# Side-chain substitutions in a minibinder for a phage tail protein

Target, a phage tail protein or one domain of it: MAKSLKELALAKMSGFRHKIITVPEWDGVKVVLREPSGEGWLRWQEIAKSGADEEGEVSVSEKAHRNLCADVVLFIDVLCDTNKQPVFSVDEEDQVREIYGPVHSRLLKQALDLINSADEAREKSQPPA

Starting minibinder, 92 residues: SEYMERLARRFIREFKEFRRKNPKASREEVRRFIRRFMRRHRGPHFNPYNRNRMFLFLWYMNQLGEPTNKDQEEILDIMMEEVEAAEARARQ

Here is the predicted structure of the unmutated complex.
């Protein structure tokens, strides 16, 4: 049987680095973390650079909130289920922001670590199979 | 990665010194500083032809929180302009 449209779409997603992670805090559920998309980074950048007043100053709390909002956008972009489908939609950003905590921050950093993982593997000799 | 975080810390340190010596530096003077930094530190982890690695650098810079918020906007804009220029040259 020829590849379905769904199978071809999954192949395009396989161009992104990804890994399966077990999340103990979520009853051991498995998720797929993917490196951020170009769209995810552009949305992150827009939020991260926004909100400076004309004098170029923002309060510590305003900056912390902006950084939280920007990181939530990346987190939603990188978190997939085991079928490689997004767990959250962009419409859920406020809900995710309200519950965003240490588990989510850890998962985001694990996804960001994928960006350089291939180079790190090449720098270390690969053992025989 | 630890390398990318260290590189972001070095950039902030060098930019603070640049701004201290040049408190009214123009956008073009800041661009020249950024170009020198990017050329000096080019490598497998910091490559203007790899958009995701450049964004990761900017993410670490943003997490470290210095210099001023206005400087961060200018740096973000300039670095993305330099990435786009590098990509355009690569397509030729």
């Amino acid at each position: 049987m020829a590849k379905s449209l769904k199978e071809l779409a999954l192949a395009k997603m396989s161009g992104f680095r990804h890994k399966i992670i077990t999340v103990p805090e979520w009853d051991g559920v498995k998720v797929v973390l993917r490196e951020p998309s170009g769209e995810g980074w552009l949305r992150w950048q827009e939020i991260a650079k926004s909100g400076a007043d004309e004098e170029g100053e923002v309060s510590v709390s305003e900056k912390a909130h902006r950084n939280l909002c920007a990181d939530v956008v990346l987190f939603i972009d990188v978190l997939c289920d085991t079928n490689k489908q997004p767990v959250f939609s962009v419409d859920e950003e406020d809900q995710v922001r309200e519950i965003y905590g240490p588990v989510h921050s850890r998962l985001l950093k694990q996804a960001l670590d994928l960006i350089n993982s291939a180079d790190e593997a090449r720098e270390k000799s690969q053992p025989p199979a | 990665s630890e390398y990318m975080e260290r590189l972001a810390r070095r950039f902030i340190r060098e930019f603070k010194e640049f701004r201290r010596k040049n408190p009214k530096a123009s956008r073009e003077e800041v661009r020249r500083f950024i170009r020198r930094f990017m050329r000096r530190h080019r490598g497998p982890h910091f490559n203007p032809y790899n958009r995701n690695r450049m964004f990761l650098f900017l993410w670490y810079m943003n997490q470290l929180g210095e210099p001023t918020n206005k400087d961060q906007e200018e740096i973000l804009d300039i670095m993305m302009e330099e990435v786009e220029a590098a990509e355009a040259r690569a397509r030729q």

The site combined a hydrophobic patch, formed by target Trp41, Trp44, Leu112 and Ile115, with polar neighbours including Lys49, Lys63, Asn67, Asp71 and Asn116. The binder's third helix lay across the patch, and its fourth ran past target Gln45, Lys49 and Ala52.

All structures and binding effects were predicted by computation, and none was measured. Each mutant was made from, and compared with, the reference, the best design up to that point. Substitutions were carried forward only where stated.

## Glu73Ala

Binder Glu73, in helix 4, rested against target Ala52. Replacing it with alanine was predicted to strengthen binding, and the mutant became the reference. The new methyl group packed against target Lys49. A small residue may have fitted here better than a long carboxylate that is costly to desolvate, even near a lysine.

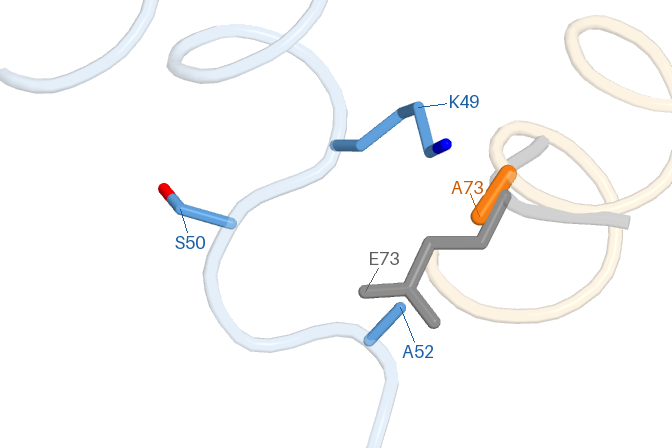
Glu73Ala with target Lys49, Ser50 and Ala52, showing the old side chain in gray, the new in orange and target residues in blue. Dashes in these pictures mark polar contacts in a single prediction; the text counts only contacts that most of the models share.

## Leu76Trp

Leu76 of binder helix 4 contacted target Trp44 and Lys49. With tryptophan in its place, predicted binding was essentially unchanged. The indole also reached target Gln45 and Ala48, and binder Tyr3 met target Glu123, but broader contact brought no evident benefit.

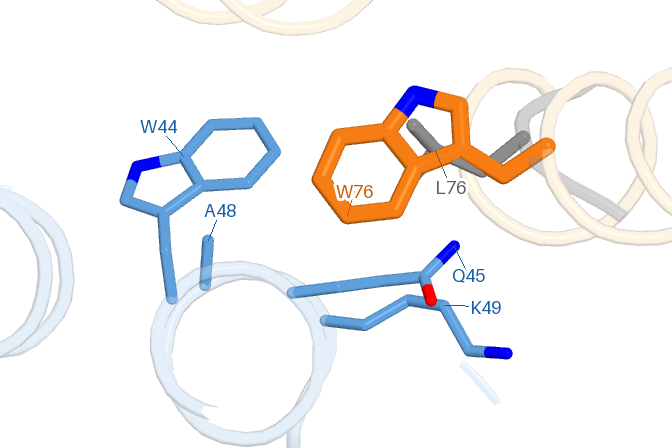
Leu76Trp with target Trp44, Gln45, Ala48 and Lys49.

## Tyr60Val

Valine replaced binder Tyr60, a helix 3 residue that grazed target Asp113. Computed binding stayed about level. Valine made no lasting target contact, suggesting that the ring had contributed little.

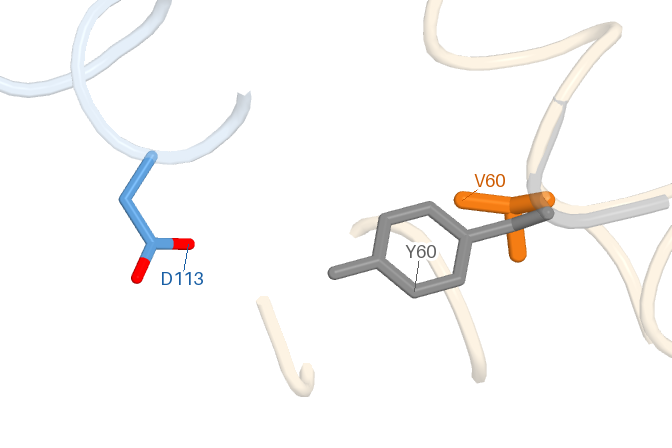
Tyr60Val beside target Asp113.

## Leu56Met

Binder Leu56, in helix 3, lay against target Leu112 and Ile115. Methionine here was predicted to weaken binding. It kept only the Ile115 contact, although binder His45 and Arg53 gained contacts with target Glu123 and Asp119, respectively. Branched leucine probably fitted the hydrophobic surface better than a flexible, unbranched chain.

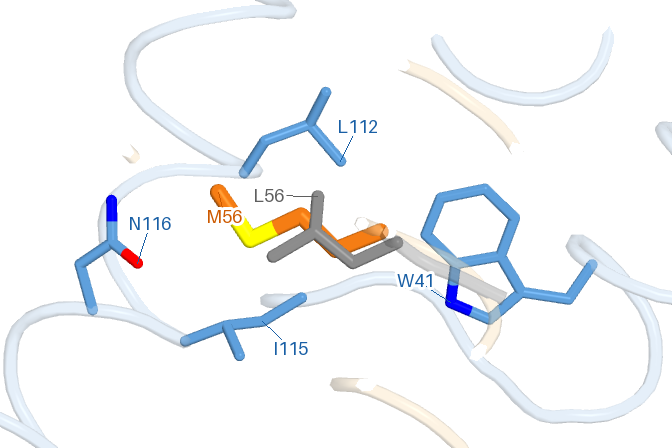
Leu56Met with target Trp41, Leu112, Ile115 and Asn116.

## Ala73Ser

Binder Ala73, packed against target Lys49, was changed to serine. The substitution was predicted to be roughly neutral. Serine only brushed target Lys49 and Ala52, while binder His45 gained a hydrogen bond to target Glu123. Small size thus seemed more important at position 73 than the lysine contact.

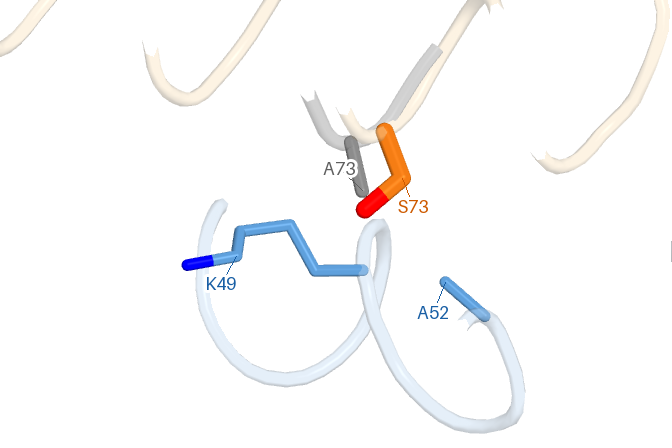
Ala73Ser near target Lys49 and Ala52.

## Leu58Phe/Gly65Gln

Phenylalanine replaced binder Leu58, which met target Trp44 from helix 3, and glutamine replaced loop residue Gly65, which skimmed target Lys63. Together they were predicted to impair binding. Phe58 still met Trp44 and Gln65 settled against Lys63, but binder Phe55 and Leu76 both lost contact with Trp44. Crowding by the ring or reduced loop flexibility could have been responsible.

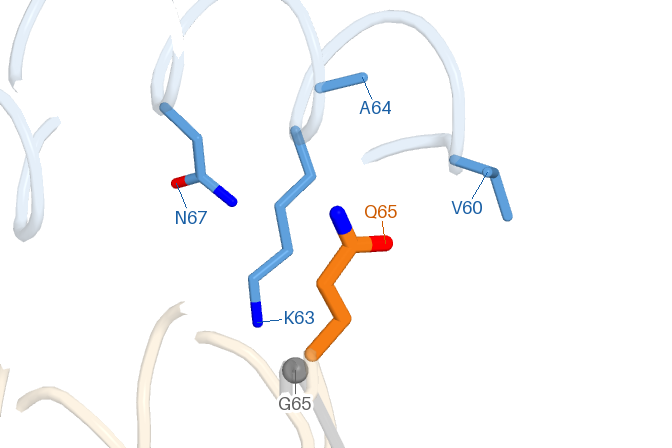
Gly65Gln with target Val60, Lys63, Ala64 and Asn67.

## Ile75Leu

Binder Ile75, in helix 4, had no persistent target partner. Exchanging it for leucine made little difference to modelled binding. Leucine likewise stayed clear of the target, and the loss of contact between binder Phe55 and target Trp44 carried no apparent cost.

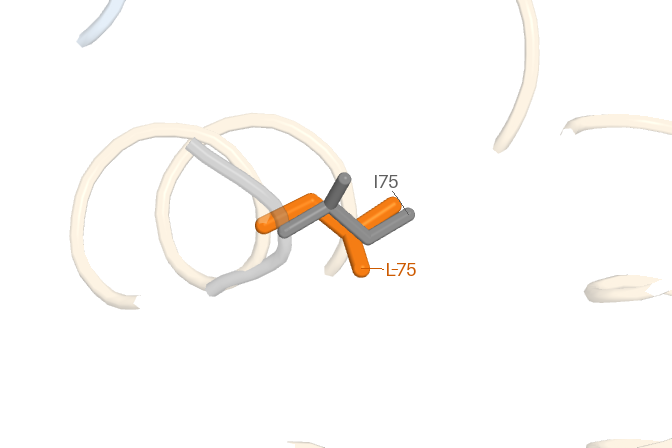
Ile75Leu, with no target residue near enough to draw.

## Lys70Asn

Asparagine took the place of binder Lys70, which lightly touched target Ala52 and Glu54 from helix 4. Predicted binding held steady. Asn70 remained at the fringe of the same acidic loop, where positive charge seemed dispensable. Elsewhere, binder Gln72 gained a hydrogen bond to the backbone of target Ala48.

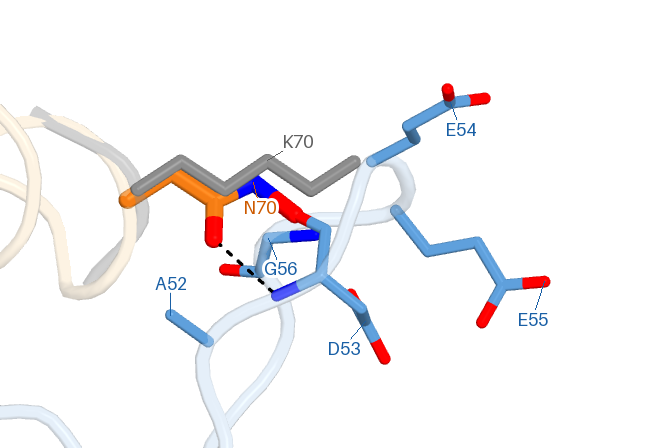
Lys70Asn beside the target segment from Ala52 to Gly56.

## Trp59Ile

Trp59 of binder helix 3 packed among target Trp41, Trp44 and Leu112 and hydrogen-bonded to Asp71. Substitution with isoleucine was predicted to weaken binding greatly. Isoleucine touched all three hydrophobic partners but could not make the hydrogen bond, and binder Phe55 lost contact with target Trp44 and Gln45. The indole probably suited this position by offering both a broad nonpolar face and an NH donor.

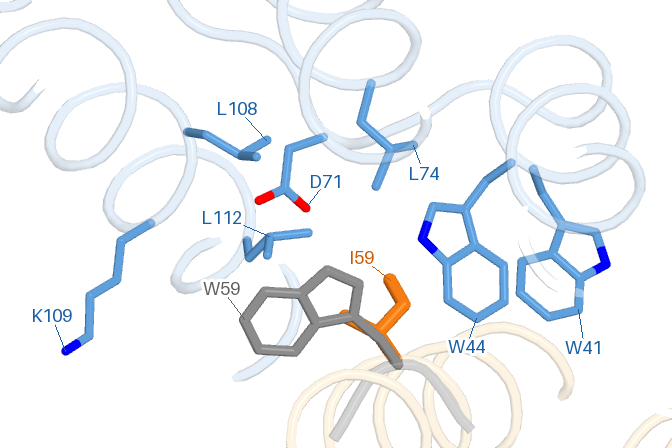
Trp59Ile among target residues including Trp41, Trp44, Asp71 and Leu112.

## Asn62Arg/Asn69Gly

Binder Asn62, in helix 3, contacted target Trp44 and hydrogen-bonded to Asn67. Binder Asn69, in helix 4, touched target Val58 and formed hydrogen bonds with Gly51, Glu57 and Arg66. Changing them to arginine and glycine, respectively, was predicted to impair binding severely.

Arg62 kept both partners and added packing and a hydrogen bond at target Ala48, whereas Gly69 lost its network and merely grazed target Ala52. That loss was a plausible cause, although arginine's bulk could not be excluded.

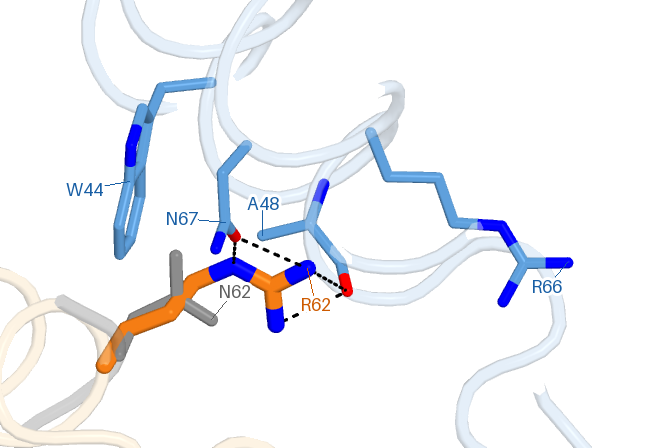
Asn62Arg with target Trp44, Ala48, Arg66 and Asn67.

## Arg53Trp/Leu56Ile

In binder helix 3, Arg53 touched target Ile115 and hydrogen-bonded to Asn116, close to the like charge of Arg17. Binder Leu56 contacted target Leu112 and Ile115. Introducing tryptophan and isoleucine, respectively, was predicted to weaken binding.

Trp53 found no stable partner, while Ile56 kept its contacts and added target Trp41. Hydrogen bonds appeared elsewhere, but binder Phe55 parted from target Trp44. The cost may have come from losing arginine's interactions or from placing a β-branched residue in the helix.

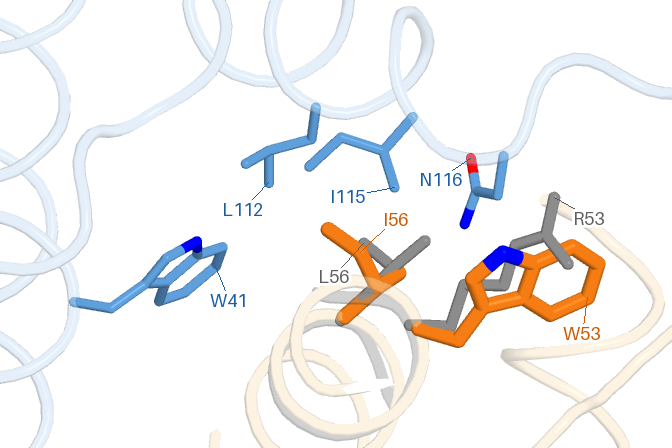
Arg53Trp/Leu56Ile with target Trp41, Leu112, Ile115 and Asn116.

## Gln72Phe

In the reference, Gln72 of binder helix 4 made no consistent target contact. Phenylalanine was predicted to improve binding and joined Ala73 in the new reference. Its ring lay against target Ala48, and binder Leu76 gained contact with target Gln45. The benefit probably came from exchanging an unengaged amide for nonpolar packing.

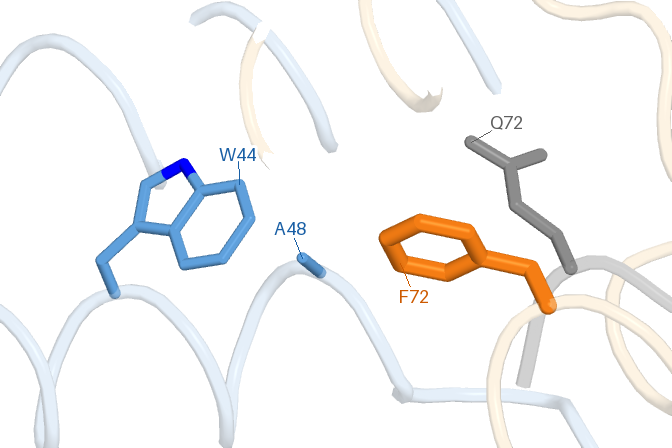
Gln72Phe with target Trp44 and Ala48.

## Phe55Leu

Binder Phe55, in helix 3, spanned target Trp41, Trp44 and Gln45. The leucine mutant was expected to bind about as well as the reference. It retained Trp41 and Gln45 but not Trp44, and binder His45 lost contact with target Asp119. Aromaticity did not appear essential here.

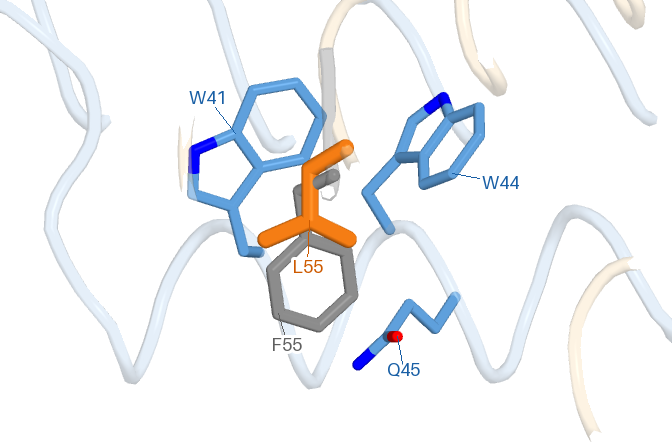
Phe55Leu with target Trp41, Trp44 and Gln45.

## Leu76Ile/Met80Asn

In binder helix 4, isoleucine replaced Leu76, which contacted target Trp44, Gln45 and Lys49, and asparagine replaced Met80, which brushed Gln45. No appreciable change in binding was predicted. Asn80 hydrogen-bonded to Gln45, but Ile76 lost Trp44, and binder Phe72 and His45 lost target Ala48 and Asp119, respectively. Gains and losses may have cancelled.

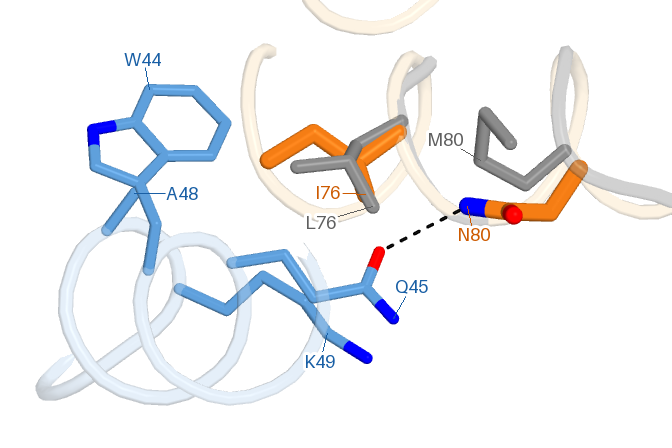
Leu76Ile/Met80Asn with target Trp44, Gln45, Ala48 and Lys49.

## Phe72Leu

Binder Phe72, resting on target Ala48, was changed to leucine. This was predicted to impair binding. Leucine scarcely reached Ala48, and binder Leu76 and His45 lost their respective contacts with target Gln45 and Asp119. Hydrophobicity alone seemed insufficient without the ring's reach or flat shape.

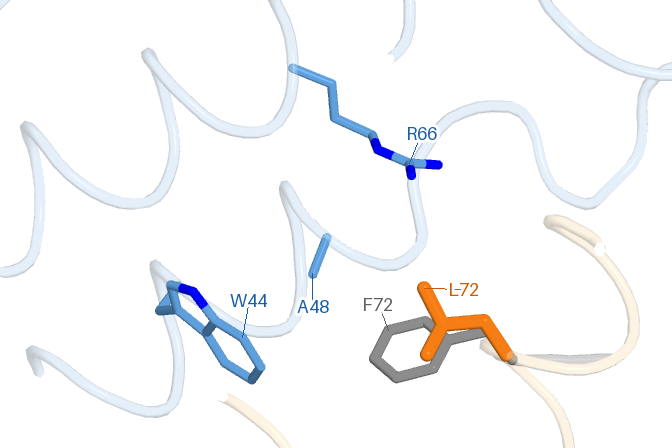
Phe72Leu with target Trp44, Ala48 and Arg66.

## His45Thr

His45, in a binder loop, leaned on target Asp119. Threonine left predicted binding much as it was. It made no sustained contact, and binder Leu76 lost target Trp44. The histidine's contacts had shifted among mutants, consistent with a peripheral role.

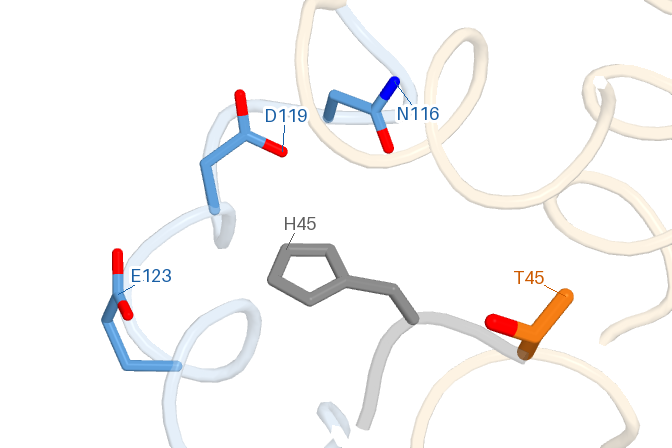
His45Thr with target Asn116, Asp119 and Glu123.

## Pro67Leu/Asn69Ser

Binder loop residue Pro67 hydrogen-bonded through its backbone to target Lys63, while binder Asn69 touched target Val58 and bonded to Arg66. Their replacement by leucine and serine was predicted to strengthen binding, and both substitutions entered the reference.

Leu67 preserved the backbone bond. Ser69 kept the Arg66 bond, packed against target Ala52 instead of Val58, and hydrogen-bonded to target Glu57 through both backbone and side chain. A short hydroxyl side chain may have suited this polar loop, though removing proline's constraint could also have helped.

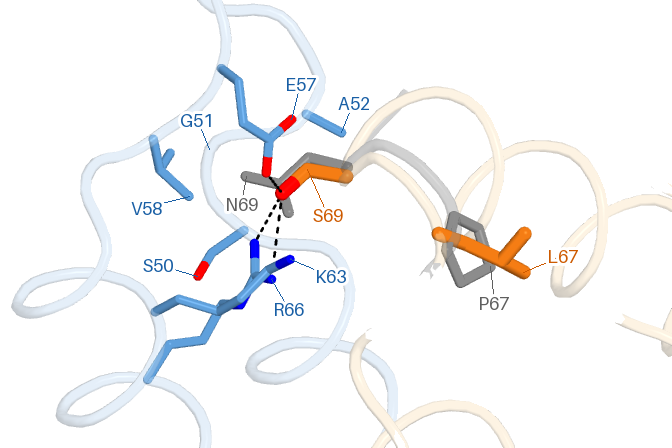
Pro67Leu/Asn69Ser with target residues including Ala52, Glu57, Val58, Lys63 and Arg66.

## Val30Ile/Arg53Gln

Binder Val30, in helix 2, lay outside the interface. Binder Arg53 packed against and hydrogen-bonded to target Ile115 and Asn116, and formed a salt bridge with Asp119. Substituting isoleucine and glutamine, respectively, had little predicted effect on binding.

Ile30 remained out of contact, and Gln53 engaged only Asn116. Binder Asn52 lost its hydrogen bonds to target Pro36 and Trp41, and binder His45 left Asn116. Relief of repulsion from target Arg17 may have offset these losses.

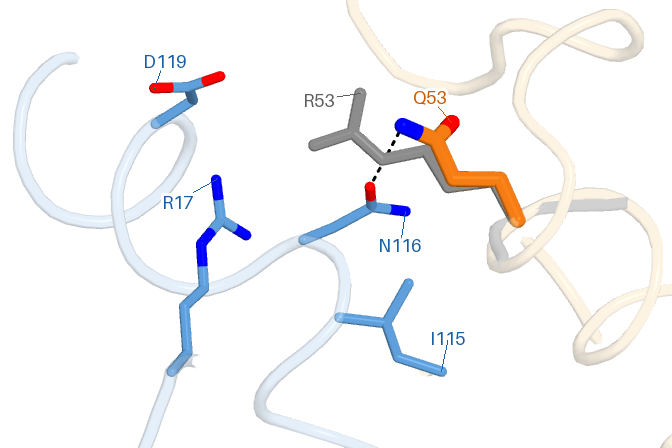
Arg53Gln with target Arg17, Ile115, Asn116 and Asp119.

## The final design and the site's preferences

The best design carried Pro67Leu/Asn69Ser/Gln72Phe/Glu73Ala. It was predicted to bind far better than the starting design, and its interface was modelled with confidence.

Final sequence: SEYMERLARRFIREFKEFRRKNPKASREEVRRFIRRFMRRHRGPHFNPYNRNRMFLFLWYMNQLGELTSKDFAEILDIMMEEVEAAEARARQ

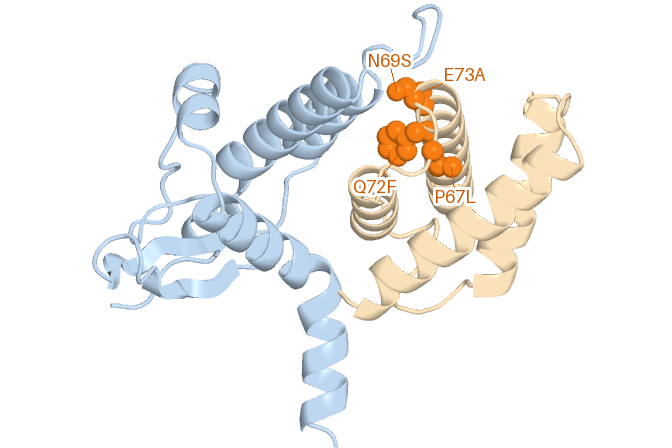
The final complex, with the target in pale blue, the binder in pale orange and side chains that differ from the start as orange spheres.

On binder helix 3, the predictions favored Trp59, which joined hydrophobic packing to a hydrogen bond with target Asp71, and Leu56 against target Leu112 and Ile115. On helix 4, they favored an aromatic ring at position 72, a small residue at 73 and a short hydrogen-bonding side chain at 69, where serine was tested only alongside Leu67. Binder positions 55 and 76 accepted other hydrophobic residues, 53 accepted glutamine, and 45, 60, 70 and 75 each tolerated the substitution tried.

The predictions argued against isoleucine at binder position 59, methionine at 56, leucine or glutamine at 72 and glutamate at 73. They also disfavored Leu58Phe/Gly65Gln, Arg53Trp/Leu56Ile and especially Asn62Arg/Asn69Gly, each judged only as a pair. Overall, they favored side chains matched in shape and polarity to their part of the site over those that simply touched more of it.